# Fitting a nanobody to a charged helical surface of DsrE

Charged side chains give up favorable contacts with water when a binder covers them, whereas nonpolar ones generally benefit from burial. The site considered here, on the bacterial sulfur reduction protein DsrE, mixed both kinds: acids and a lysine lay among aromatic rings and a methionine, on helices and neighboring loops. A nanobody had to accommodate them all at once.

Target sequence: MTDNVVIVLSCGTDNPNRSTRALFLAMAAHKEGKNVTVFLLDDGVNIAIQGITENIRAATGDSADDHLSYLQANNVPILVCTPCAKYRRMTEENMIEGARLATGAELIGLSCNGTVISL

Starting nanobody: EVQLVESGGGLVQPGGSLRLSCAASRFPISRDFMYWVRQAPGKGLEWVSEIFGIRDRTKYPDSVKGRFTISRDNAKNTLYLQMNSLRPEDTAVYYCAAGGYPGPYSYYGYYDYRGQGTLVTVSS

Modelled complex:
Amino acid sequence: MTDNVVIVLSCGTDNPNRSTRALFLAMAAHKEGKNVTVFLLDDGVNIAIQGITENIRAATGDSADDHLSYLQANNVPILVCTPCAKYRRMTEENMIEGARLATGAELIGLSCNGTVISL
Amino acid sequence: EVQLVESGGGLVQPGGSLRLSCAASRFPISRDFMYWVRQAPGKGLEWVSEIFGIRDRTKYPDSVKGRFTISRDNAKNTLYLQMNSLRPEDTAVYYCAAGGYPGPYSYYGYYDYRGQGTLVTVSS
């Protein structure tokens, strides 16, 4: 049984419920003592834009921004799909603290060494 | 094991001020959500402040906003609550709490850790 968990998120502001849930699960997994990585794909990359999560509200009433702030405070890696980010004109200057560009090869490597939860 | 130890409670006149402290052991207060919650006699648990994030963002309910200030000293691993303009309705046992899930989940008193509490009495 592995301690590695990869949360893959492909939604951002376009689906406030799924984006909030994914960040919640990343936080919950970390609180359970797991080695957590968040990998953002497609519209999910907008989670890594400074200020975006402040306005996301799930139907359950919790805040994606609160979940994100936990991940940042605990240095949970937030990996951002490079072509997805470049298509959306994201820059290192407008990305949140703790996020970095990453590749599909990195995601495949993570998926081979851990449990993947994809939303 | 994690320990949260509150101090600074006491008797104070209406309009007065108190500063509560919470010393944490084996729990780095910089890495999780920290709260002050209170329980008035015969009432349920009411959150009164929250501090979180790498920039120490704070939240307060309307009942204490502008009068209470949460802060923390990460080097001393200590959480504080500065209470000003105290009113008789602020009389309660005040608890330092940590962890759990912020927002609606914390409203229901779902915290990983909670201290033993310190009594604050506001009366003439």
């Amino acid at each position: 049984m592995t301690d590695n968990v990869v949360i893959v998120l492909s939604c951002g502001t376009d689906n406030p419920n799924r984006s909030t849930r994914a960040l919640f699960l990343a936080m919950a997994a970390h609180k359970e003592g797991k080695n957590v990585t968040v990998f953002l794909l497609d519209d999910g990359v907008n989670i890594a834009i400074q200020g975006i999560t402040e306005n996301i509200r799930a139907a359950t009433g919790d805040s994606a921004d609160d979940h994100l702030s936990y991940l940042q405070a605990n240095n949970v890696p937030i990996l951002v799909c490079t072509p997805c980010a470049k298509y959306r004109r994201m820059t290192e200057e407008n990305m949140i603290e703790g996020a970095r560009l990453a590749t599909g090869a990195e995601l495949i490597g993570l998926s081979c060494n851990g449990t993947v939860i994809s939303l | 094991e994690v320990q949260l130890v509150e101090s600074g409670g006491g008797l104070v006149q209406p309009g007065g001020s108190l500063r509560l402290s919470c010393a944490a052991s084996r729990f780095p207060i910089s890495r999780d959500f920290m709260y002050w919650v209170r329980q008035a006699p015969g009432k349920g648990l009411e959150w009164v402040s929250e501090i979180f994030g790498i920039r120490d963002r704070t939240k307060y309910p309307d009942s204490v906003k502008g009068r209470f200030t949460i802060s923390r000293d990460n080097a001393k691993n200590t959480l504080y609550l500065q209470m000003n303009s105290l009113r008789p309705e602020d009389t309660a046992v005040y608890y330092c709490a940590a962890g759990g899930y912020p927002g609606p989940y914390s409203y229901y008193g779902y915290y990983d850790y909670r201290g033993q509490g310190t009594l604050v009495t506001v009366s003439s």

All structures and effects described here came from computation, and none was measured. Numbering is sequential along each chain and follows no antibody scheme. Each variant was made from, and compared with, the best design so far, called the reference.

## CDR1 and CDR2 along the target helix

The nanobody mutations R31S/F52V left predicted affinity about the same. In CDR1, position 31 kept its hydrogen bond to target N74, which used the binder's backbone and so did not require arginine. In CDR2, F52 had rested against target S69, whereas the smaller valine only grazed target D66. New packing of binder F33 on target M27 and binder R57 on target D65 may have compensated. The starting design remained the reference.

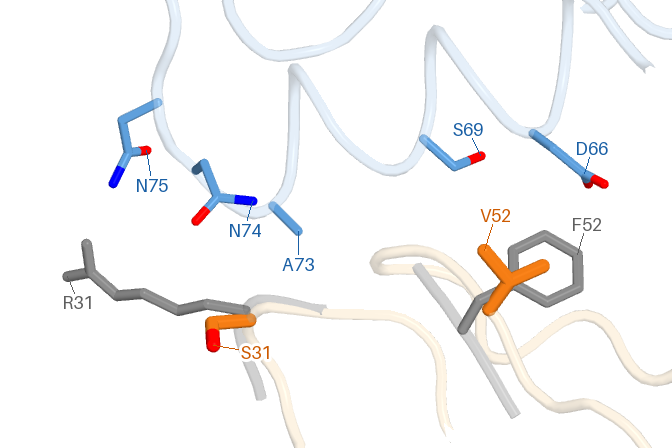
R31S/F52V is shown near target D66, S69 and N74, with old side chains gray, new ones orange and target residues blue. These views use one predicted model apiece and draw its polar contacts as dashes; the text follows the consensus of the predictions, so the two can differ.

E50Y, in CDR2, was predicted to be tolerated, with no clear gain. The glutamate had placed a negative charge near target D66, while tyrosine hydrogen-bonded to that aspartate and packed against it. Binder F33 also reached target M27. These contacts looked favorable and did not explain the neutral result, and the reference stayed as it was.

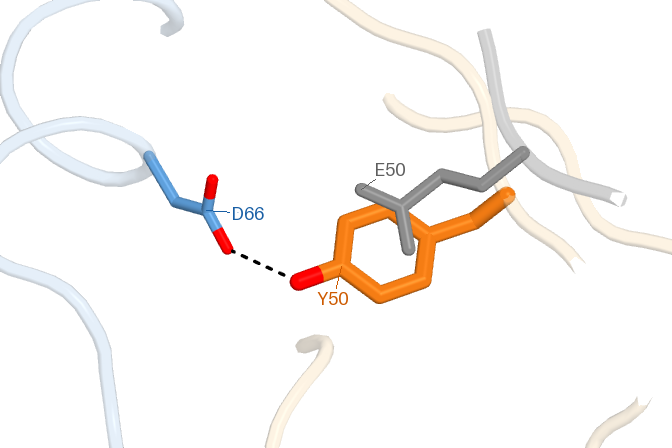
E50Y is shown beside target D66.

With R31K/D32E in CDR1, the nanobody was predicted to bind about as well as before. The new lysine kept the backbone bond to target N74, packed on that residue and hydrogen-bonded to the backbone of target A73. Binder E32 preserved the salt bridge to target K31 but lost the aspartate's packing on target Y70, and binder F33 again met target M27. Gains and losses may have canceled, and the pair was not retained.

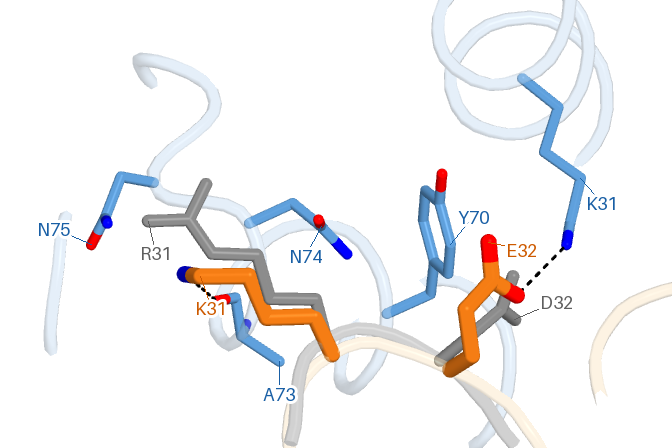
Binder R31K/D32E is shown with target K31, Y70, A73 and N74.

## CDR3 and the CDR1 edge

Predicted affinity decreased with G100I/P104G in CDR3. In the reference, the backbone of binder G100 hydrogen-bonded to target K31, and binder P104 lay against the target loop at G61 and D62. The variant could not be placed reliably, so its contacts were unknown. Replacing glycine restricts a backbone and replacing proline loosens it, and either might have reshaped CDR3.

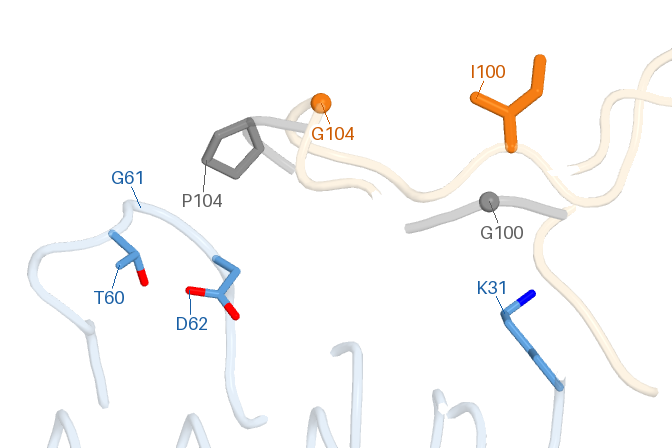
G100I/P104G is shown with target K31, T60, G61 and D62.

G100S/P104L was predicted to bind more weakly than the reference. It too gave no dependable model of the complex, although serine is small and leucine remains nonpolar. This suggested that the contacts with target K31 and the target loop relied on a particular CDR3 shape, but the responsible mutation could not be identified. Neither pair was carried forward.

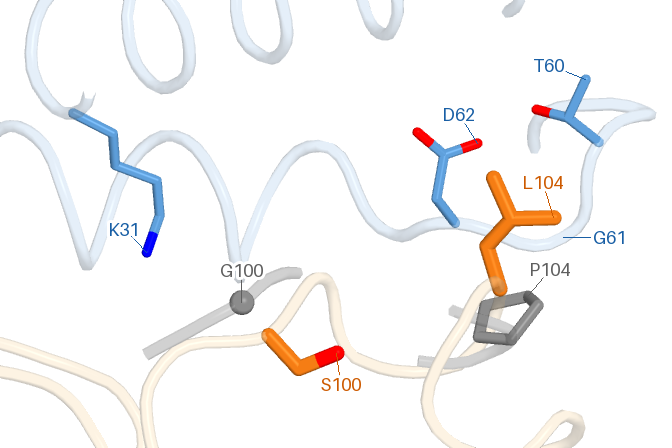
G100S/P104L is shown near target K31 and the target loop from T60 to D62.

The variant R31K/Y105K was predicted to bind better. Binder K31 added a hydrogen bond to the backbone of target A73 while keeping the one to target N74. In CDR3, Y105 had packed on target F24 and D62 and hydrogen-bonded to the latter, whereas K105 found no lasting partner. Binder P104 also lost touch with target D62. A lysine at 105 might have suited the site's acidic character, but the contacts alone did not explain the gain, and neither mutation was tested singly. This variant became the reference.

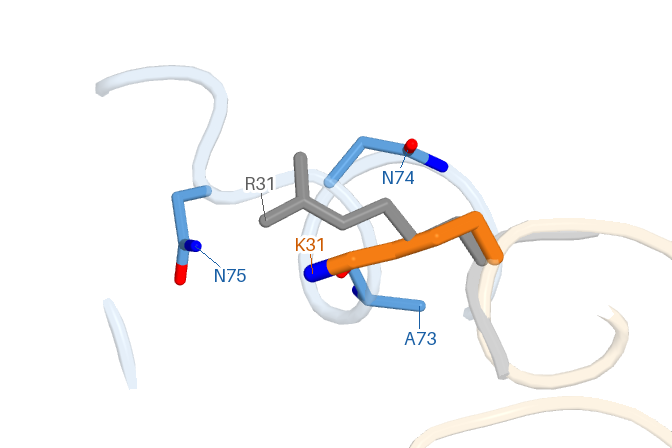
Binder R31K is shown with target A73, N74 and N75.

## The surface around target S69 and Y70

F52R was predicted to be severely damaging. The CDR2 phenylalanine had packed on target D66 and S69 in the reference, and with arginine no trustworthy binding arrangement emerged. A nearby acid does not guarantee a salt bridge, and the long, charged side chain was perhaps too costly to bury here. The mutation was dropped.

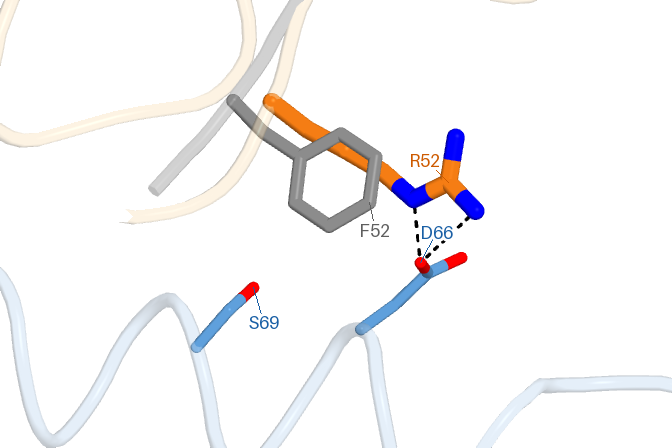
F52R is shown beside target D66 and S69.

For D32Y/R55A, predicted affinity decreased sharply. Binder D32 had formed a salt bridge with target K31 and packed on target Y70, while R55 in CDR2 had only brushed target S69 and Q72. The variant's position on the target was uncertain. Loss of the acid seemed the likelier cause, though the pair could not establish that, and the reference was kept.

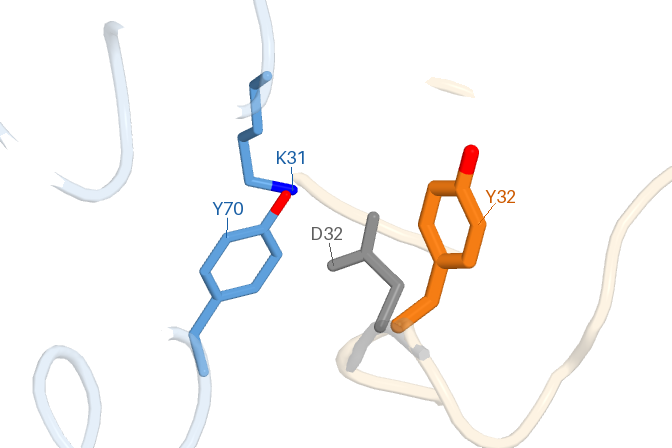
D32Y is shown near target K31 and Y70, with the variant superimposed on the reference's pose.

A nanobody carrying F52I was predicted to bind more tightly. Where phenylalanine had contacted target D66 and S69, isoleucine packed on target S69 and Y70, and binder R55 gained a salt bridge with target E97. The branched hydrocarbon probably fitted this stretch of helix better than a flat ring, with a reach that the shorter valine had lacked. F52I joined R31K/Y105K in the reference.

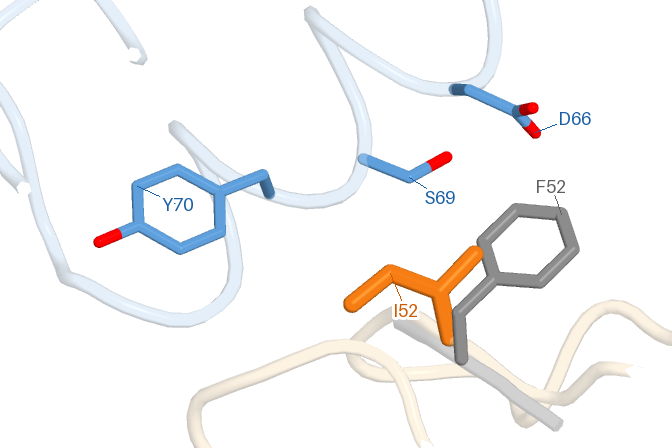
F52I is shown with target D66, S69 and Y70.

## Around target F24, M27 and K31

The binder mutations K31S/G100W were predicted to be highly damaging. Serine lost the hydrogen bonds to target A73 and N74 and made only glancing contact with target Y70 and N74. Tryptophan packed on target F24, A28 and K31, but glycine's backbone bond to that lysine disappeared.

The whole nanobody also shifted. Binder R57 gained a hydrogen bond to target Q72 and a salt bridge to target E97, and binder K59 paired with target D65. Meanwhile, binder F33, I54 and R57 lost their packing on target M27, E97 and D65, respectively. The bulky ring may have displaced the binder, although the losses in CDR1 could also have contributed. Both mutations were discarded.

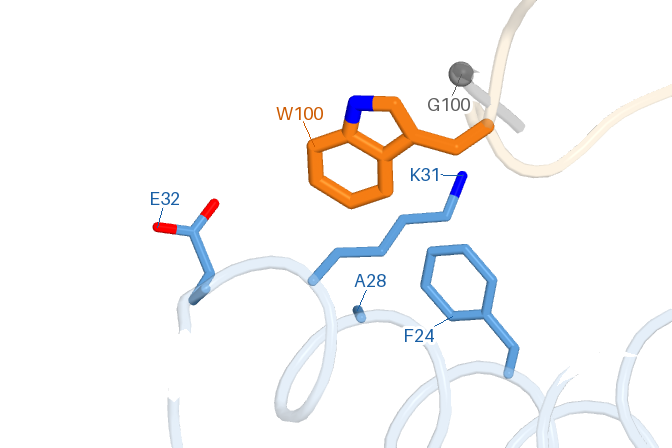
G100W is shown with target F24, A28, K31 and E32.

With P102T/P104L in CDR3, the design was predicted to bind much worse. Threonine kept proline's packing on target D66 and added a hydrogen bond to it, whereas leucine lost the contact with target G61 and found no stable replacement. Prolines limit the shapes a loop can adopt, and removing both plausibly cost more than a hydrogen bond could repay. The reference kept its prolines.

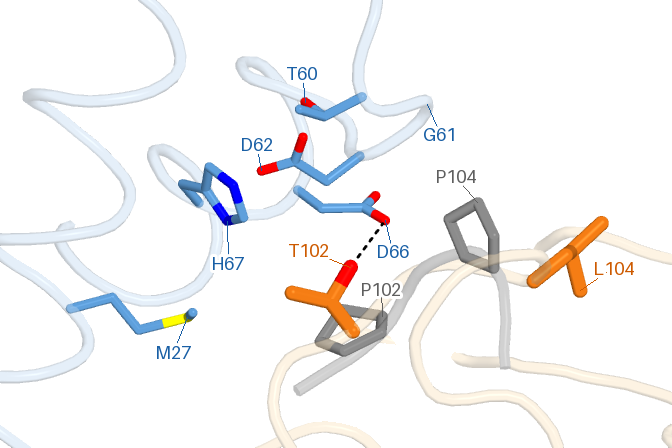
P102T/P104L is shown with target residues including M27, G61, D62 and D66.

D32Q alone caused a large decrease in predicted affinity. The aspartate had engaged target K31 and Y70, and the glutamine variant yielded no reliable complex. Glutamine resembles glutamate in size but lacks its charge. Since glutamate had been tolerated alongside R31K, the comparison pointed to the negative charge as the important feature, and binder D32 was retained.

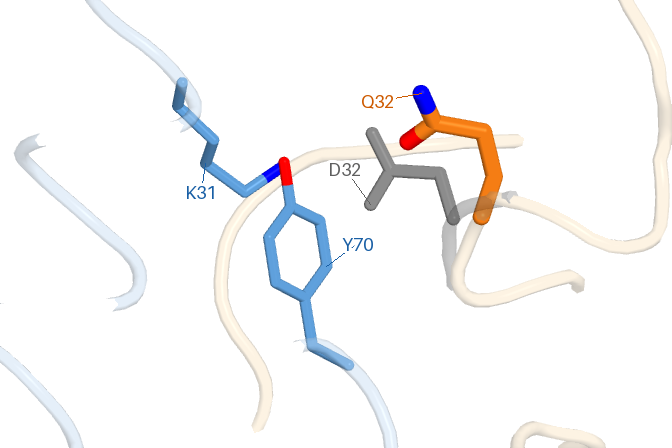
D32Q is shown beside target K31 and Y70.

The CDR1 variant D32M/F33H was predicted to bind far more weakly. It removed the acid facing target K31 and put a more polar ring in place of binder F33, which had packed on target M27, D66 and Y70. The new contacts could not be modelled with confidence. Loss of the charge might have been enough, so the result said little about histidine itself. Neither mutation was adopted.

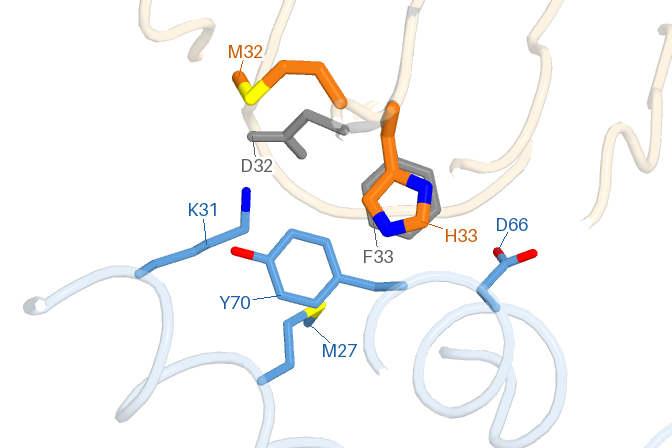
D32M/F33H is shown with target M27, K31, D66 and Y70, with the variant overlaid on the reference's pose.

Y101L, in CDR3, was predicted to bind worse. Tyrosine had covered target F24, M27, A28 and K31, and leucine kept these contacts except for M27. Binder P102 also lost its packing on target D66, while binder K59 gained a hydrogen bond to target S63. A broad aromatic ring appeared to fill this largely nonpolar patch better, and tyrosine stayed in the reference.

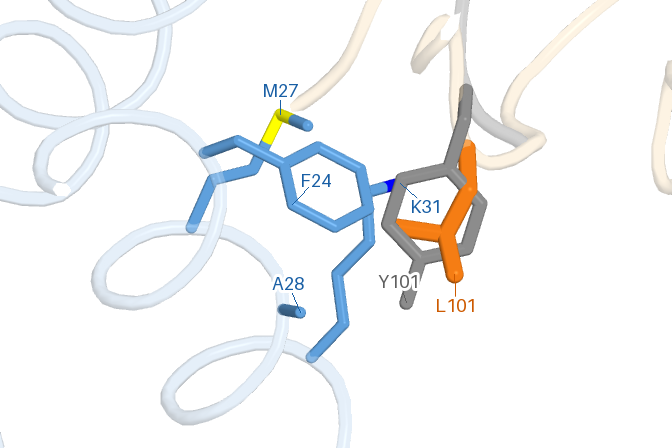
Y101L is shown against target F24, M27, A28 and K31.

## CDR2 opposite target D66

E50Y, now made in the R31K/F52I/Y105K reference, was predicted to be advantageous. As before, tyrosine replaced a like-charge encounter with target D66 by a hydrogen bond and packing. Binder K59 lost its salt bridge to that aspartate, and binder K31 and Y101 lost packing on target N74 and A28, respectively. The same local chemistry had brought no gain in the starting design, so its value apparently depended on the intervening mutations, in a way the contacts did not reveal. The mutation was carried forward.

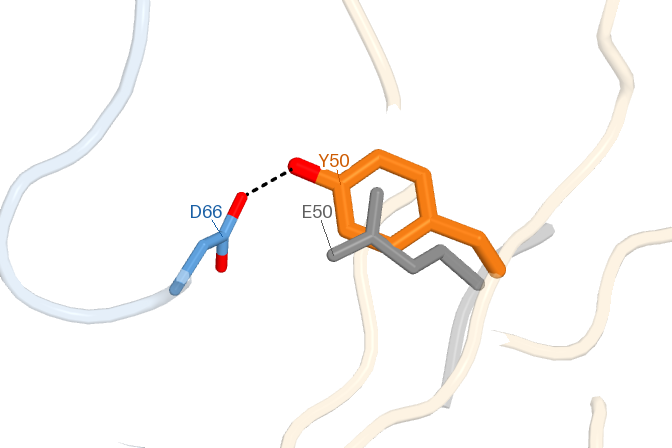
E50Y is shown opposite target D66.

## The interface as a whole

The best design overall carried R31K/E50Y/F52I/Y105K. It was predicted to bind far better than the starting nanobody, although its interface was modelled with only moderate confidence.

Final nanobody: EVQLVESGGGLVQPGGSLRLSCAASRFPISKDFMYWVRQAPGKGLEWVSYIIGIRDRTKYPDSVKGRFTISRDNAKNTLYLQMNSLRPEDTAVYYCAAGGYPGPKSYYGYYDYRGQGTLVTVSS

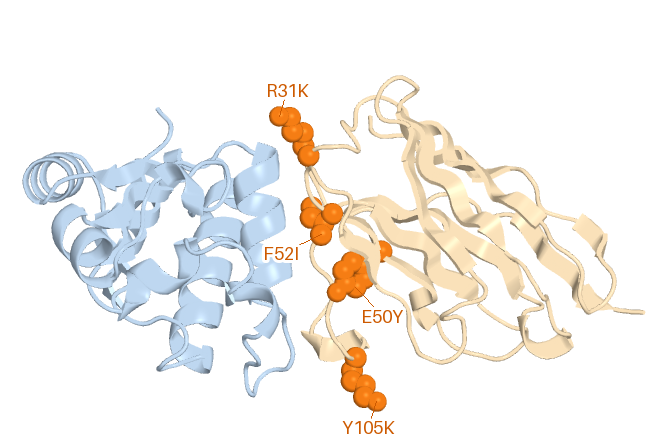
The final complex is shown with the target pale blue, the binder pale orange and side chains that differ from the start as orange spheres.

In CDR1, the predictions favored an acid at binder position 32 to pair with target K31, flanked by a lysine at 31 reaching the backbone of target A73 and by F33 lying across target M27, D66 and Y70. In CDR2, they favored a medium-sized, branched hydrocarbon at 52 against target S69 and Y70 and, with the other mutations present, a neutral, hydrogen-bonding tyrosine at 50 facing target D66. Binder I54 packed on target A73 and E97, and binder R57 paired with target D65 and D66, though neither was varied.

In CDR3, the favored design had an aromatic ring at 101 over target F24 and M27, and did not need one at 105. It also retained G100, P102 and P104, which were replaced only in double mutants, always with lower predicted affinity. The predictions argued against neutralizing binder position 32, placing arginine at 52, shrinking Y101 to leucine, or disturbing the glycine and prolines that probably shaped CDR3.